Researcher: The target is the TolA protein from Desulfovibrio: MAENKTQDQTPSDDVQKLRTELEAARAETAEARQALQKAEEEQKAAAQEVKTLRKTAAMQAAMEEKRAMHQLRQQEKVLLTINSEPNDSTPVMVSVNGYAYRINRDEPVLVPRAVAEALKLAIMEVPQVKRDPNGQERTVFRHVNRFSFSVETPTENDQAEDA

The starting minibinder is: GLEEKKRVYRALKEIAEAILEAYEEEIGESLRAMRILREIIRLIDEDLDEEEDEESDEDFNTLASYVADFLIANIEFIEEDRREPERYRRRR

Co-folded model of the target and the binder:
């Protein structure tokens, strides 16, 4: 403040009143600015805590997924042969708990047992026309296995990897 | 320091992106592991954009270690998947 309190003795009370109102308005603005800055700091701190929680959740998900991948790989292996279909001899994609396997048809493939079990659970609805005793045709749906396959227990020769 | 942490994050991100490309090329479907990798990359990108990093060295080392371990597991999974077609070629 360039003003001195002894200068409040100036002849003009209107000017002095305006100066007092201006200083009060500046003080209110400064307090509002300070409160806003404090609120922004608190919001940034809360945002940082949320970011930390997101990182922790991502790491827990990664650790759980790593364990699931490891457990799947340690499962007993079986020989799986998926038969070709008349119009489809392309590889079959089988997903087990989010892990996908690409399996060629008509040849034995060494896979974890869970992959063969997933194929057994793959069911589709097939429309079928049935004729009742009166000769009327009706469409019904039945459940059939999506894939034709066989499962065998591997021998040591079947499990030869880099030999 | 902050620059060393960013250097590590960039390296981890590059590896994670390479793993995602391998998954997309070989499988073509979204795996749960791919969704986790994408979230990790997004979190790293947020840290790479920060000018000030108040992450403690302990928290950084823990995060980087978990990410590295997860990346290794995905690399091993991809390598094992590639071997399965070779085994069916041994028929006579």
């Amino acid at each position: 403040m360039a003003e001195n309190k002894t200068q409040d003795q100036t002849p003009s009370d209107d000017v002095q009143k305006l100066r007092t109102e201006l200083e009060a308005a500046r003080a209110e603005t400064a307090e509002a600015r300070q409160a806003l800055q404090k609120a922004e700091e608190e919001q940034k701190a809360a945002a940082q805590e949320v970011k930390t929680l997101r990182k922790t959740a991502a790491m827990q998900a990664a650790m759980e997924e790593k364990r699931a991948m490891h457990q799947l790989r340690q499962q007993e292996k079986v020989l799986l042969t998926i038969n070709s279909e008349p119009n489809d001899s392309t590889p079959v994609m089988v997903s087990v708990n989010g892990y996908a396997y690409r399996i060629n048809r008509d040849e034995p493939v060494l896979v974890p047992r869970a992959v063969a079990e997933a194929l057994k659970l793959a069911i589709m609805e097939v429309p079928q026309v049935k004729r009742d005793p009166n000769g009327q045709e009706r469409t019904v749906f039945r459940h059939v296995n999506r894939f034709s396959f066989s499962v065998e227990t591997p021998t040591e020769n079947d499990q030869a990897e880099d030999a | 320091g902050l620059e060393e942490k960013k250097r590590v994050y960039r390296a981890l991100k590059e590896i994670a992106e390479a793993i995602l490309e391998a998954y997309e090329e070989e499988i073509g479907e979204s795996l749960r592991a791919m969704r986790i990798l994408r979230e990790i990359i997004r979190l790293i990108d947020e840290d790479l954009d920060e000018e000030e990093d108040e992450e403690s060295d302990e928290d950084f080392n823990t995060l980087a270690s978990y990410v590295a371990d997860f990346l290794i597991a995905n690399i091993e999974f991809i390598e094992e998947d590639r071997r399965e077609p070779e085994r069916y070629r041994r028929r006579r």

Modeller: Every structure and binding effect here is computed, not measured.

Researcher: Consider p.Asp47Leu. In the binder's second helix, Asp47 forms salt bridges with target Lys51 and Lys55. Does the edit raise, lower or preserve predicted binding?

Modeller: It lowers it sharply, and the starting design remains the incumbent. The mutant cannot be placed reliably on the target. Leucine probably fails because it leaves both lysines without that neighbouring negative charge.

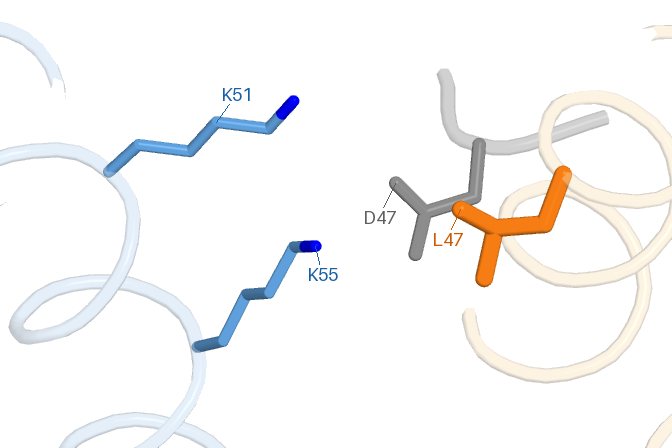
Binder edit p.Asp47Leu, with the old side chain gray, the new one orange, and target Lys51 and Lys55 blue. Here and below, any dashes link polar atoms that lie close in one sampled model; a bond that most other predictions lack is treated as absent in the text.

Researcher: Glu80, in the binder's third helix, pairs with target Arg73 and Lys77. Tell me whether p.Glu80Gln gains or loses affinity.

Modeller: Neither; predicted affinity is about the same, so Glu80 stays. Glutamine rests against Arg73 and hydrogen-bonds to it, which may make up for the lost salt bridges.

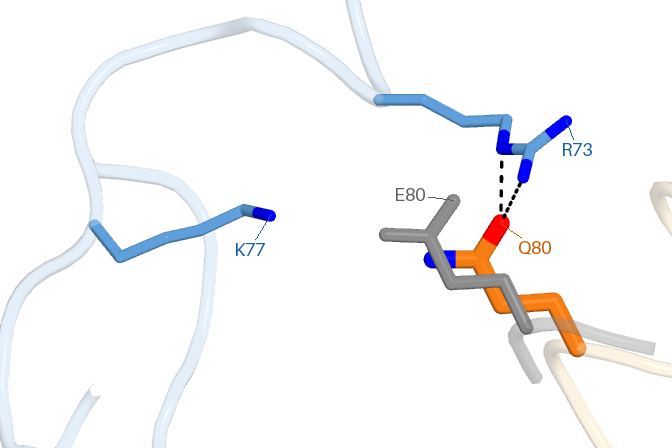
Binder edit p.Glu80Gln beside target Arg73 and Lys77.

Researcher: How does p.Glu39Arg with p.Glu80His compare with the incumbent? Binder Glu39, in the second helix, pairs with target Arg54, while Glu80 has those same salt bridges.

Modeller: It falls far short in predicted affinity and is dropped. No reliable bound arrangement emerges. An arginine facing Arg54 plausibly turns attraction into repulsion, though the histidine may share the blame.

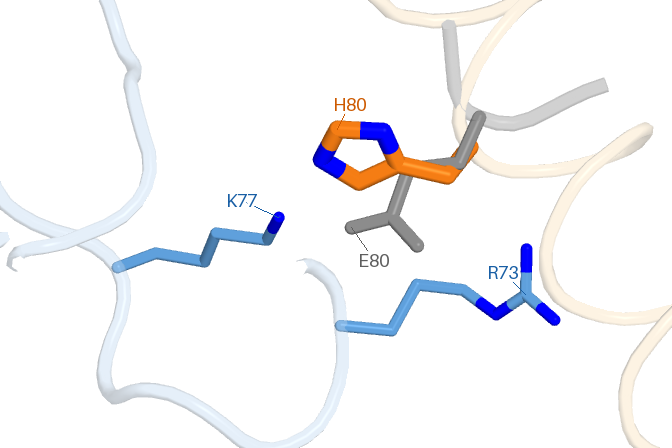
Binder edit p.Glu80His beside target Arg73 and Lys77.

Researcher: Binder Glu46, in the second helix, pairs with target Arg54, and Leu63, in the third, lies against target Lys55 and Met59. True or false: p.Glu46Trp with p.Leu63Phe changes binding very little.

Modeller: False; predicted binding improves, and this mutant becomes the incumbent. Tryptophan trades the salt bridge for packing against target Ala47 and Lys51, phenylalanine keeps leucine's partners, and binder Glu50 gains a hydrogen bond to target Gln48. The rings probably cover more nonpolar surface, including the lysines' hydrocarbon stems, but neither edit can be credited alone.

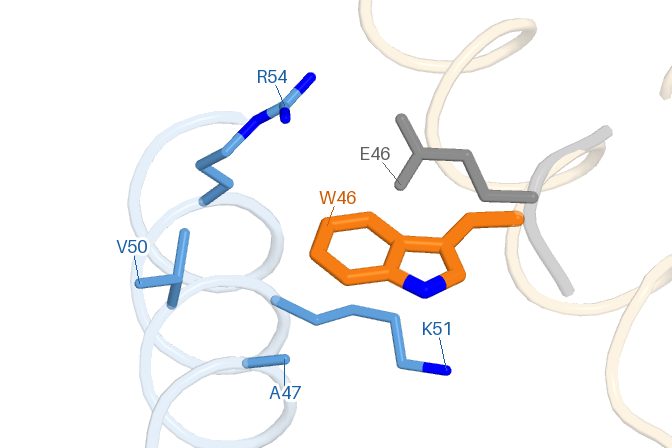
Binder edit p.Glu46Trp with target Ala47, Val50, Lys51 and Arg54.

Researcher: Consider p.Phe63Gln, replacing the ring that meets target Lys55 and Met59. Does it raise, lower or preserve binding?

Modeller: It lowers predicted binding, so Phe63 stays. Glutamine keeps Lys55 but loses Met59. Binder Thr62 also leaves Met59 and Glu50 loses its hydrogen bond, although binder Ile40 and Val67 now reach the methionine. A polar amide seems a poorer partner for that greasy side chain.

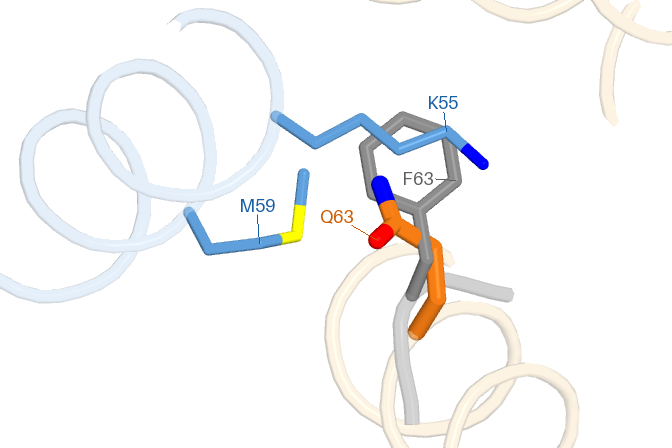
Binder edit p.Phe63Gln with target Lys55 and Met59.

Researcher: Tyr88, late in the binder's third helix, touches target Leu79 and Asp158. Does the p.Tyr88Asn mutant gain or lose affinity?

Modeller: Neither, by prediction, and the incumbent stands. Asparagine finds no lasting partner, the binder shifts, and its Ser30 meets target Tyr99. The tyrosine's contacts appear dispensable or offset by the shift.

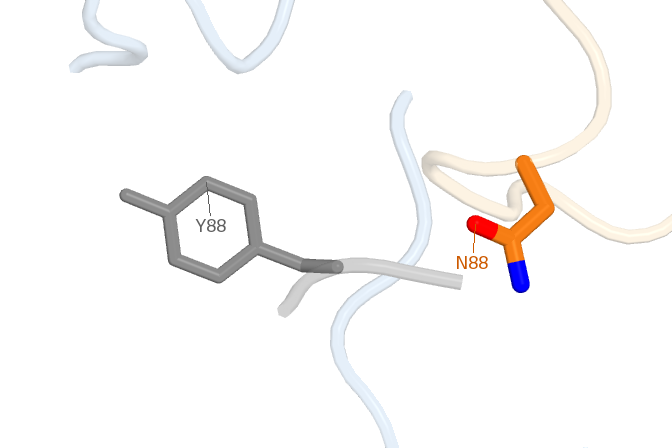
Binder edit p.Tyr88Asn, with the old binder overlaid on the new pose and no target residue near enough to draw.

Researcher: Pro85, in the same helix, sits against target Val109. I would like to know how p.Pro85Gln compares with the incumbent.

Modeller: It outperforms it in predicted affinity and takes its place. Glutamine packs against target Leu110 and hydrogen-bonds to its backbone. The binder repositions: its Ile27 and Glu29 form backbone hydrogen bonds with target Arg102 and Ala100 respectively, and Ile27 touches Val109, while binder Glu76 loses a salt bridge to target Arg73. Removing a rigid proline may let the binder settle along the target's strand.

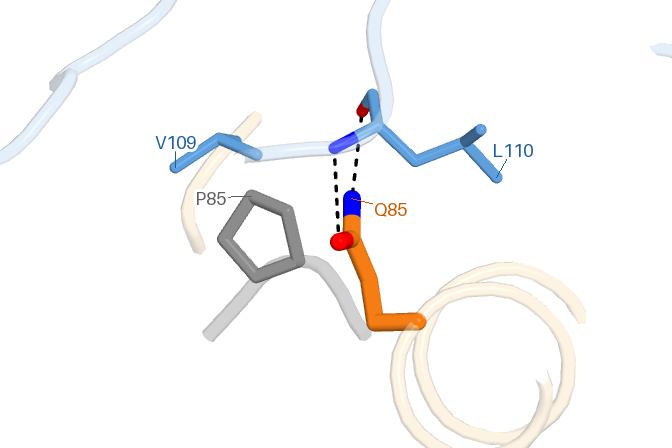
Binder edit p.Pro85Gln beside target Val109 and Leu110.

Researcher: Binder Gly28, now in a short strand, only grazes target Ala100 and Tyr101. True or false: p.Gly28Val makes little difference.

Modeller: False; modelled binding improves, and the edit is kept. Valine nestles against target Tyr99 and Tyr101, and binder Arg32 gains a hydrogen bond to Tyr99. Branched valine favors strands, so it probably steadies this segment while covering the aromatic rings.

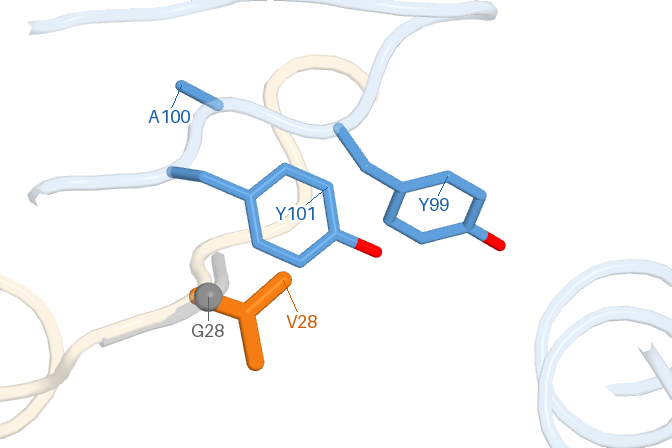
Binder edit p.Gly28Val with target Tyr99, Ala100 and Tyr101.

Researcher: Consider p.Glu29Gln with p.Asp69Ser. In the binder's strand, Glu29 has packing and a backbone hydrogen bond with target Ala100, plus a salt bridge to target Arg102. Third-helix Asp69 skims target Lys66. Does binding rise, fall or hold?

Modeller: It is predicted to hold, and neither edit is kept. Gln29 retains only the backbone bond, Ser69 hydrogen-bonds to Lys66, and binder Glu25 gains a backbone hydrogen bond to Arg102. The gains and losses may cancel, or each may matter little.

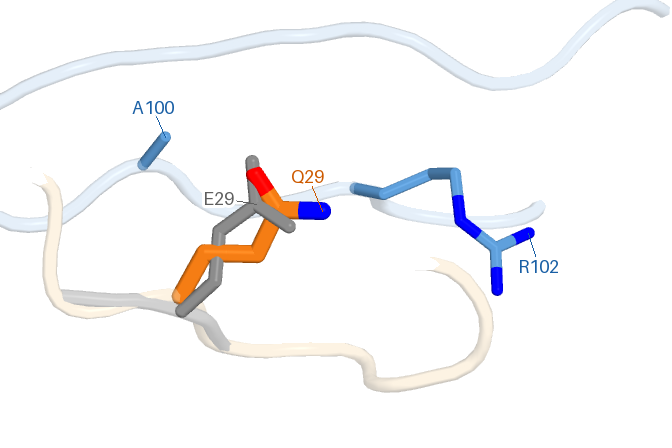
Binder edit p.Glu29Gln beside target Ala100 and Arg102.

Researcher: In the binder's loops, Glu26 bonds through its backbone to target Arg102, and Arg91 brushes target Asn157 and Gln159. Tell me whether p.Glu26Trp with p.Arg91His gains or loses affinity.

Modeller: Neither; computed affinity hardly moves, and the incumbent stays. Trp26 keeps the backbone bond, which needs no particular side chain. His91 lies against target Glu156 and Asn157, in a loop that may be too mobile to reward it.

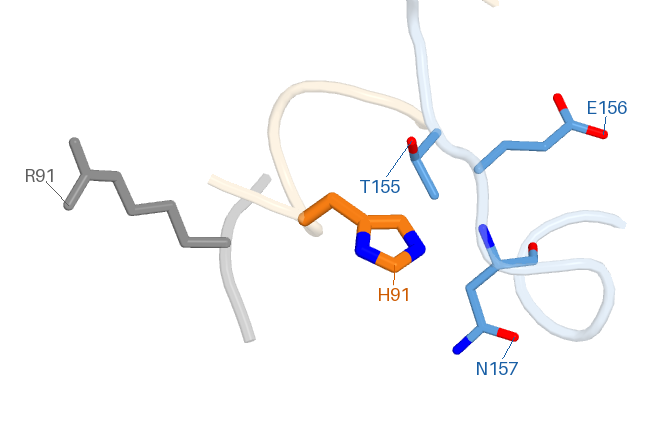
Binder edit p.Arg91His with target Thr155, Glu156 and Asn157.

Researcher: How does p.Glu26Met with p.Asn74Ser compare? Binder Glu26 has that backbone bond, and Asn74, in the third helix, makes slight contact with target Met69.

Modeller: It falls short of the incumbent in predicted affinity and is set aside. Both positions keep their contacts. Binder Ala33 now touches target Glu65, and binder Arg32 loses its bond to target Tyr99. These changes do not clearly explain the decline, and neither edit is isolated.

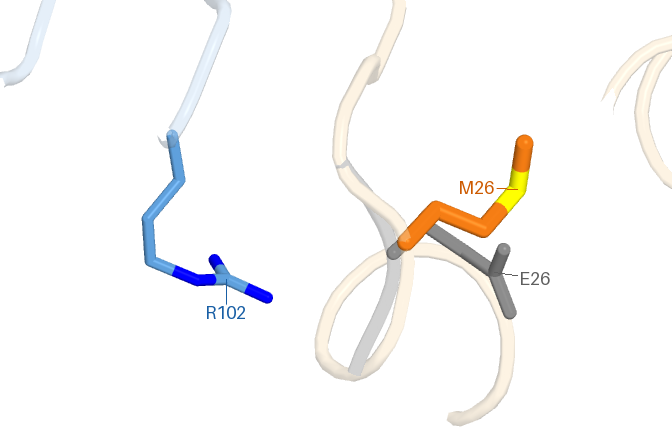
Binder edit p.Glu26Met beside target Arg102.

Researcher: Arg87, in the binder's third helix, has packing and a salt bridge with target Glu156, and pairs backbones with target Asn157. True or false: p.Arg87Thr changes binding very little.

Modeller: True, as modelled, so Arg87 remains. Threonine loses the salt bridge but keeps the rest, and binder Glu86 adds a backbone hydrogen bond to Asn157. The charge seems unnecessary here.

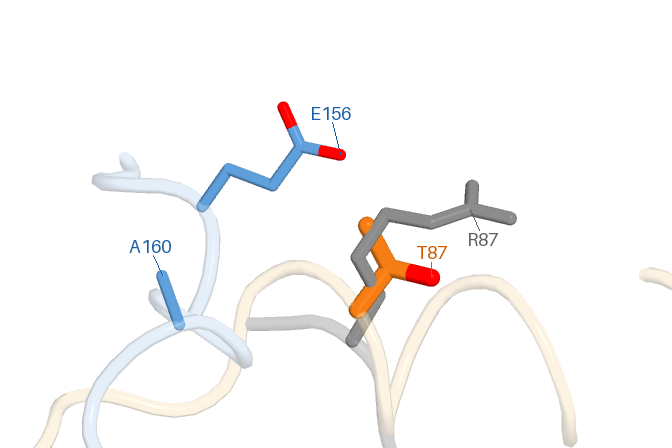
Binder edit p.Arg87Thr with target Glu156 and Ala160.

Researcher: Consider p.Arg32Glu in the binder's second helix. Arg32 lies against target Glu65 in a salt bridge, and hydrogen-bonds to target Tyr99 and the backbone of Asn97. Does the edit raise, lower or preserve binding?

Modeller: It preserves predicted binding, leaving the incumbent in place. Only the packing against Glu65 survives, now between like charges. Arginine's polar bonds may scarcely repay the cost of shedding water.

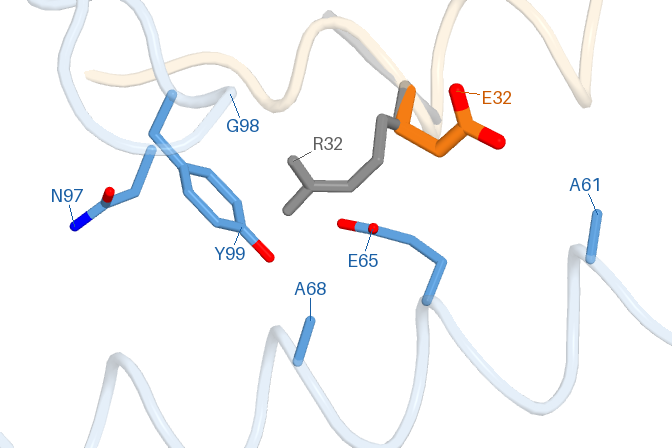
Binder edit p.Arg32Glu among target residues including Glu65, Asn97 and Tyr99.

Researcher: Binder Asp69 only skims target Lys66. Does p.Asp69Arg gain or lose affinity?

Modeller: Neither; expected affinity is much the same, and Asp69 stays. Arginine brings a positive charge near Lys66, but solvent may screen these flexible side chains.

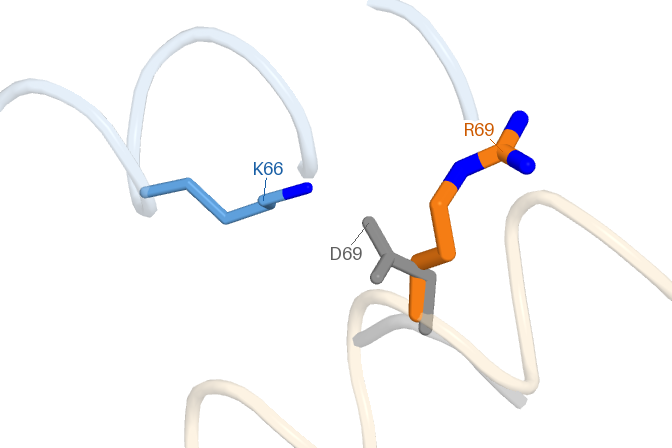
Binder edit p.Asp69Arg beside target Lys66.

Researcher: I would like to know how p.Arg32Asn compares, given that arginine's links to target Glu65, Asn97 and Tyr99.

Modeller: It closely matches the incumbent in predicted affinity and is not adopted. Asparagine makes just a hydrogen bond to Glu65, which binder Ala33 now touches too. With positive, negative and neutral residues faring alike, this position appears permissive.

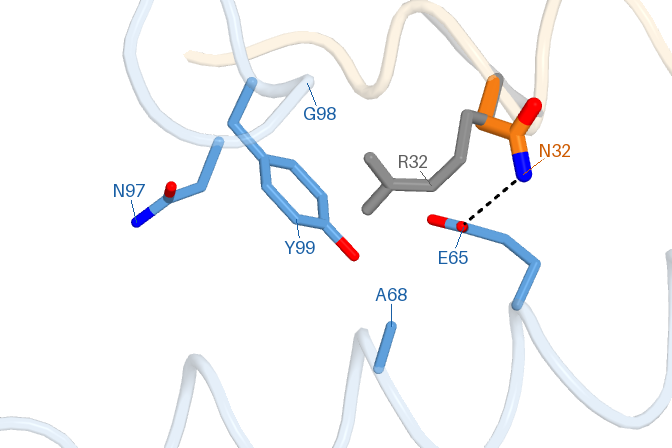
Binder edit p.Arg32Asn among target residues including Glu65, Asn97 and Tyr99.

Researcher: Which design ranks best overall?

Modeller: The one carrying p.Glu46Trp, p.Leu63Phe, p.Pro85Gln and p.Gly28Val. It is predicted to bind far better than the start, with a confidently modelled interface.

Its sequence is: GLEEKKRVYRALKEIAEAILEAYEEEIVESLRAMRILREIIRLIDWDLDEEEDEESDEDFNTFASYVADFLIANIEFIEEDRREQERYRRRR

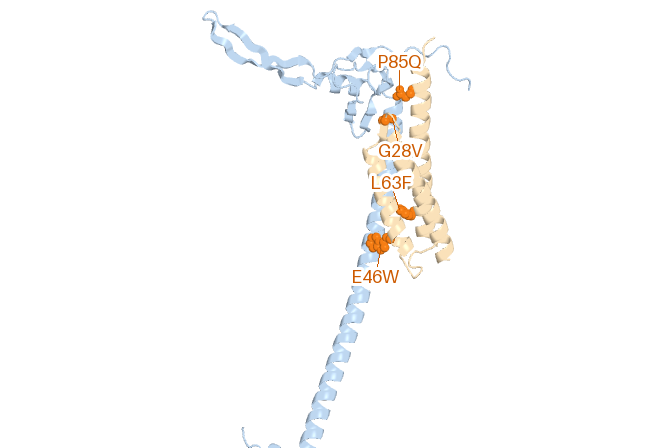
The final complex, with the target pale blue, the binder pale orange, and side chains that differ from the start as orange spheres.

Researcher: What does this target want from a binder?

Modeller: Along the target's helix, the predictions favor an acid at binder position 47, facing Lys51 and Lys55, and probably another at 39, facing Arg54. Beside them, aromatic residues at 46 and 63 are favored as a pair, covering target Ala47, Met59 and the lysine stems.

At the target's strands, they favor backbone pairing with Ala100 and Arg102, a branched nonpolar residue at binder position 28 against Tyr99 and Tyr101, and glutamine over proline at 85, reaching Leu110. Binder positions 32, 69, 80, 87 and 88 tolerate the single edits tried.

The predictions argue against a hydrophobic residue at 47, an amide at 63, and methionine at 26 combined with serine at 74. Positive charge at 39 also looks best avoided, though it is seen only alongside histidine at 80.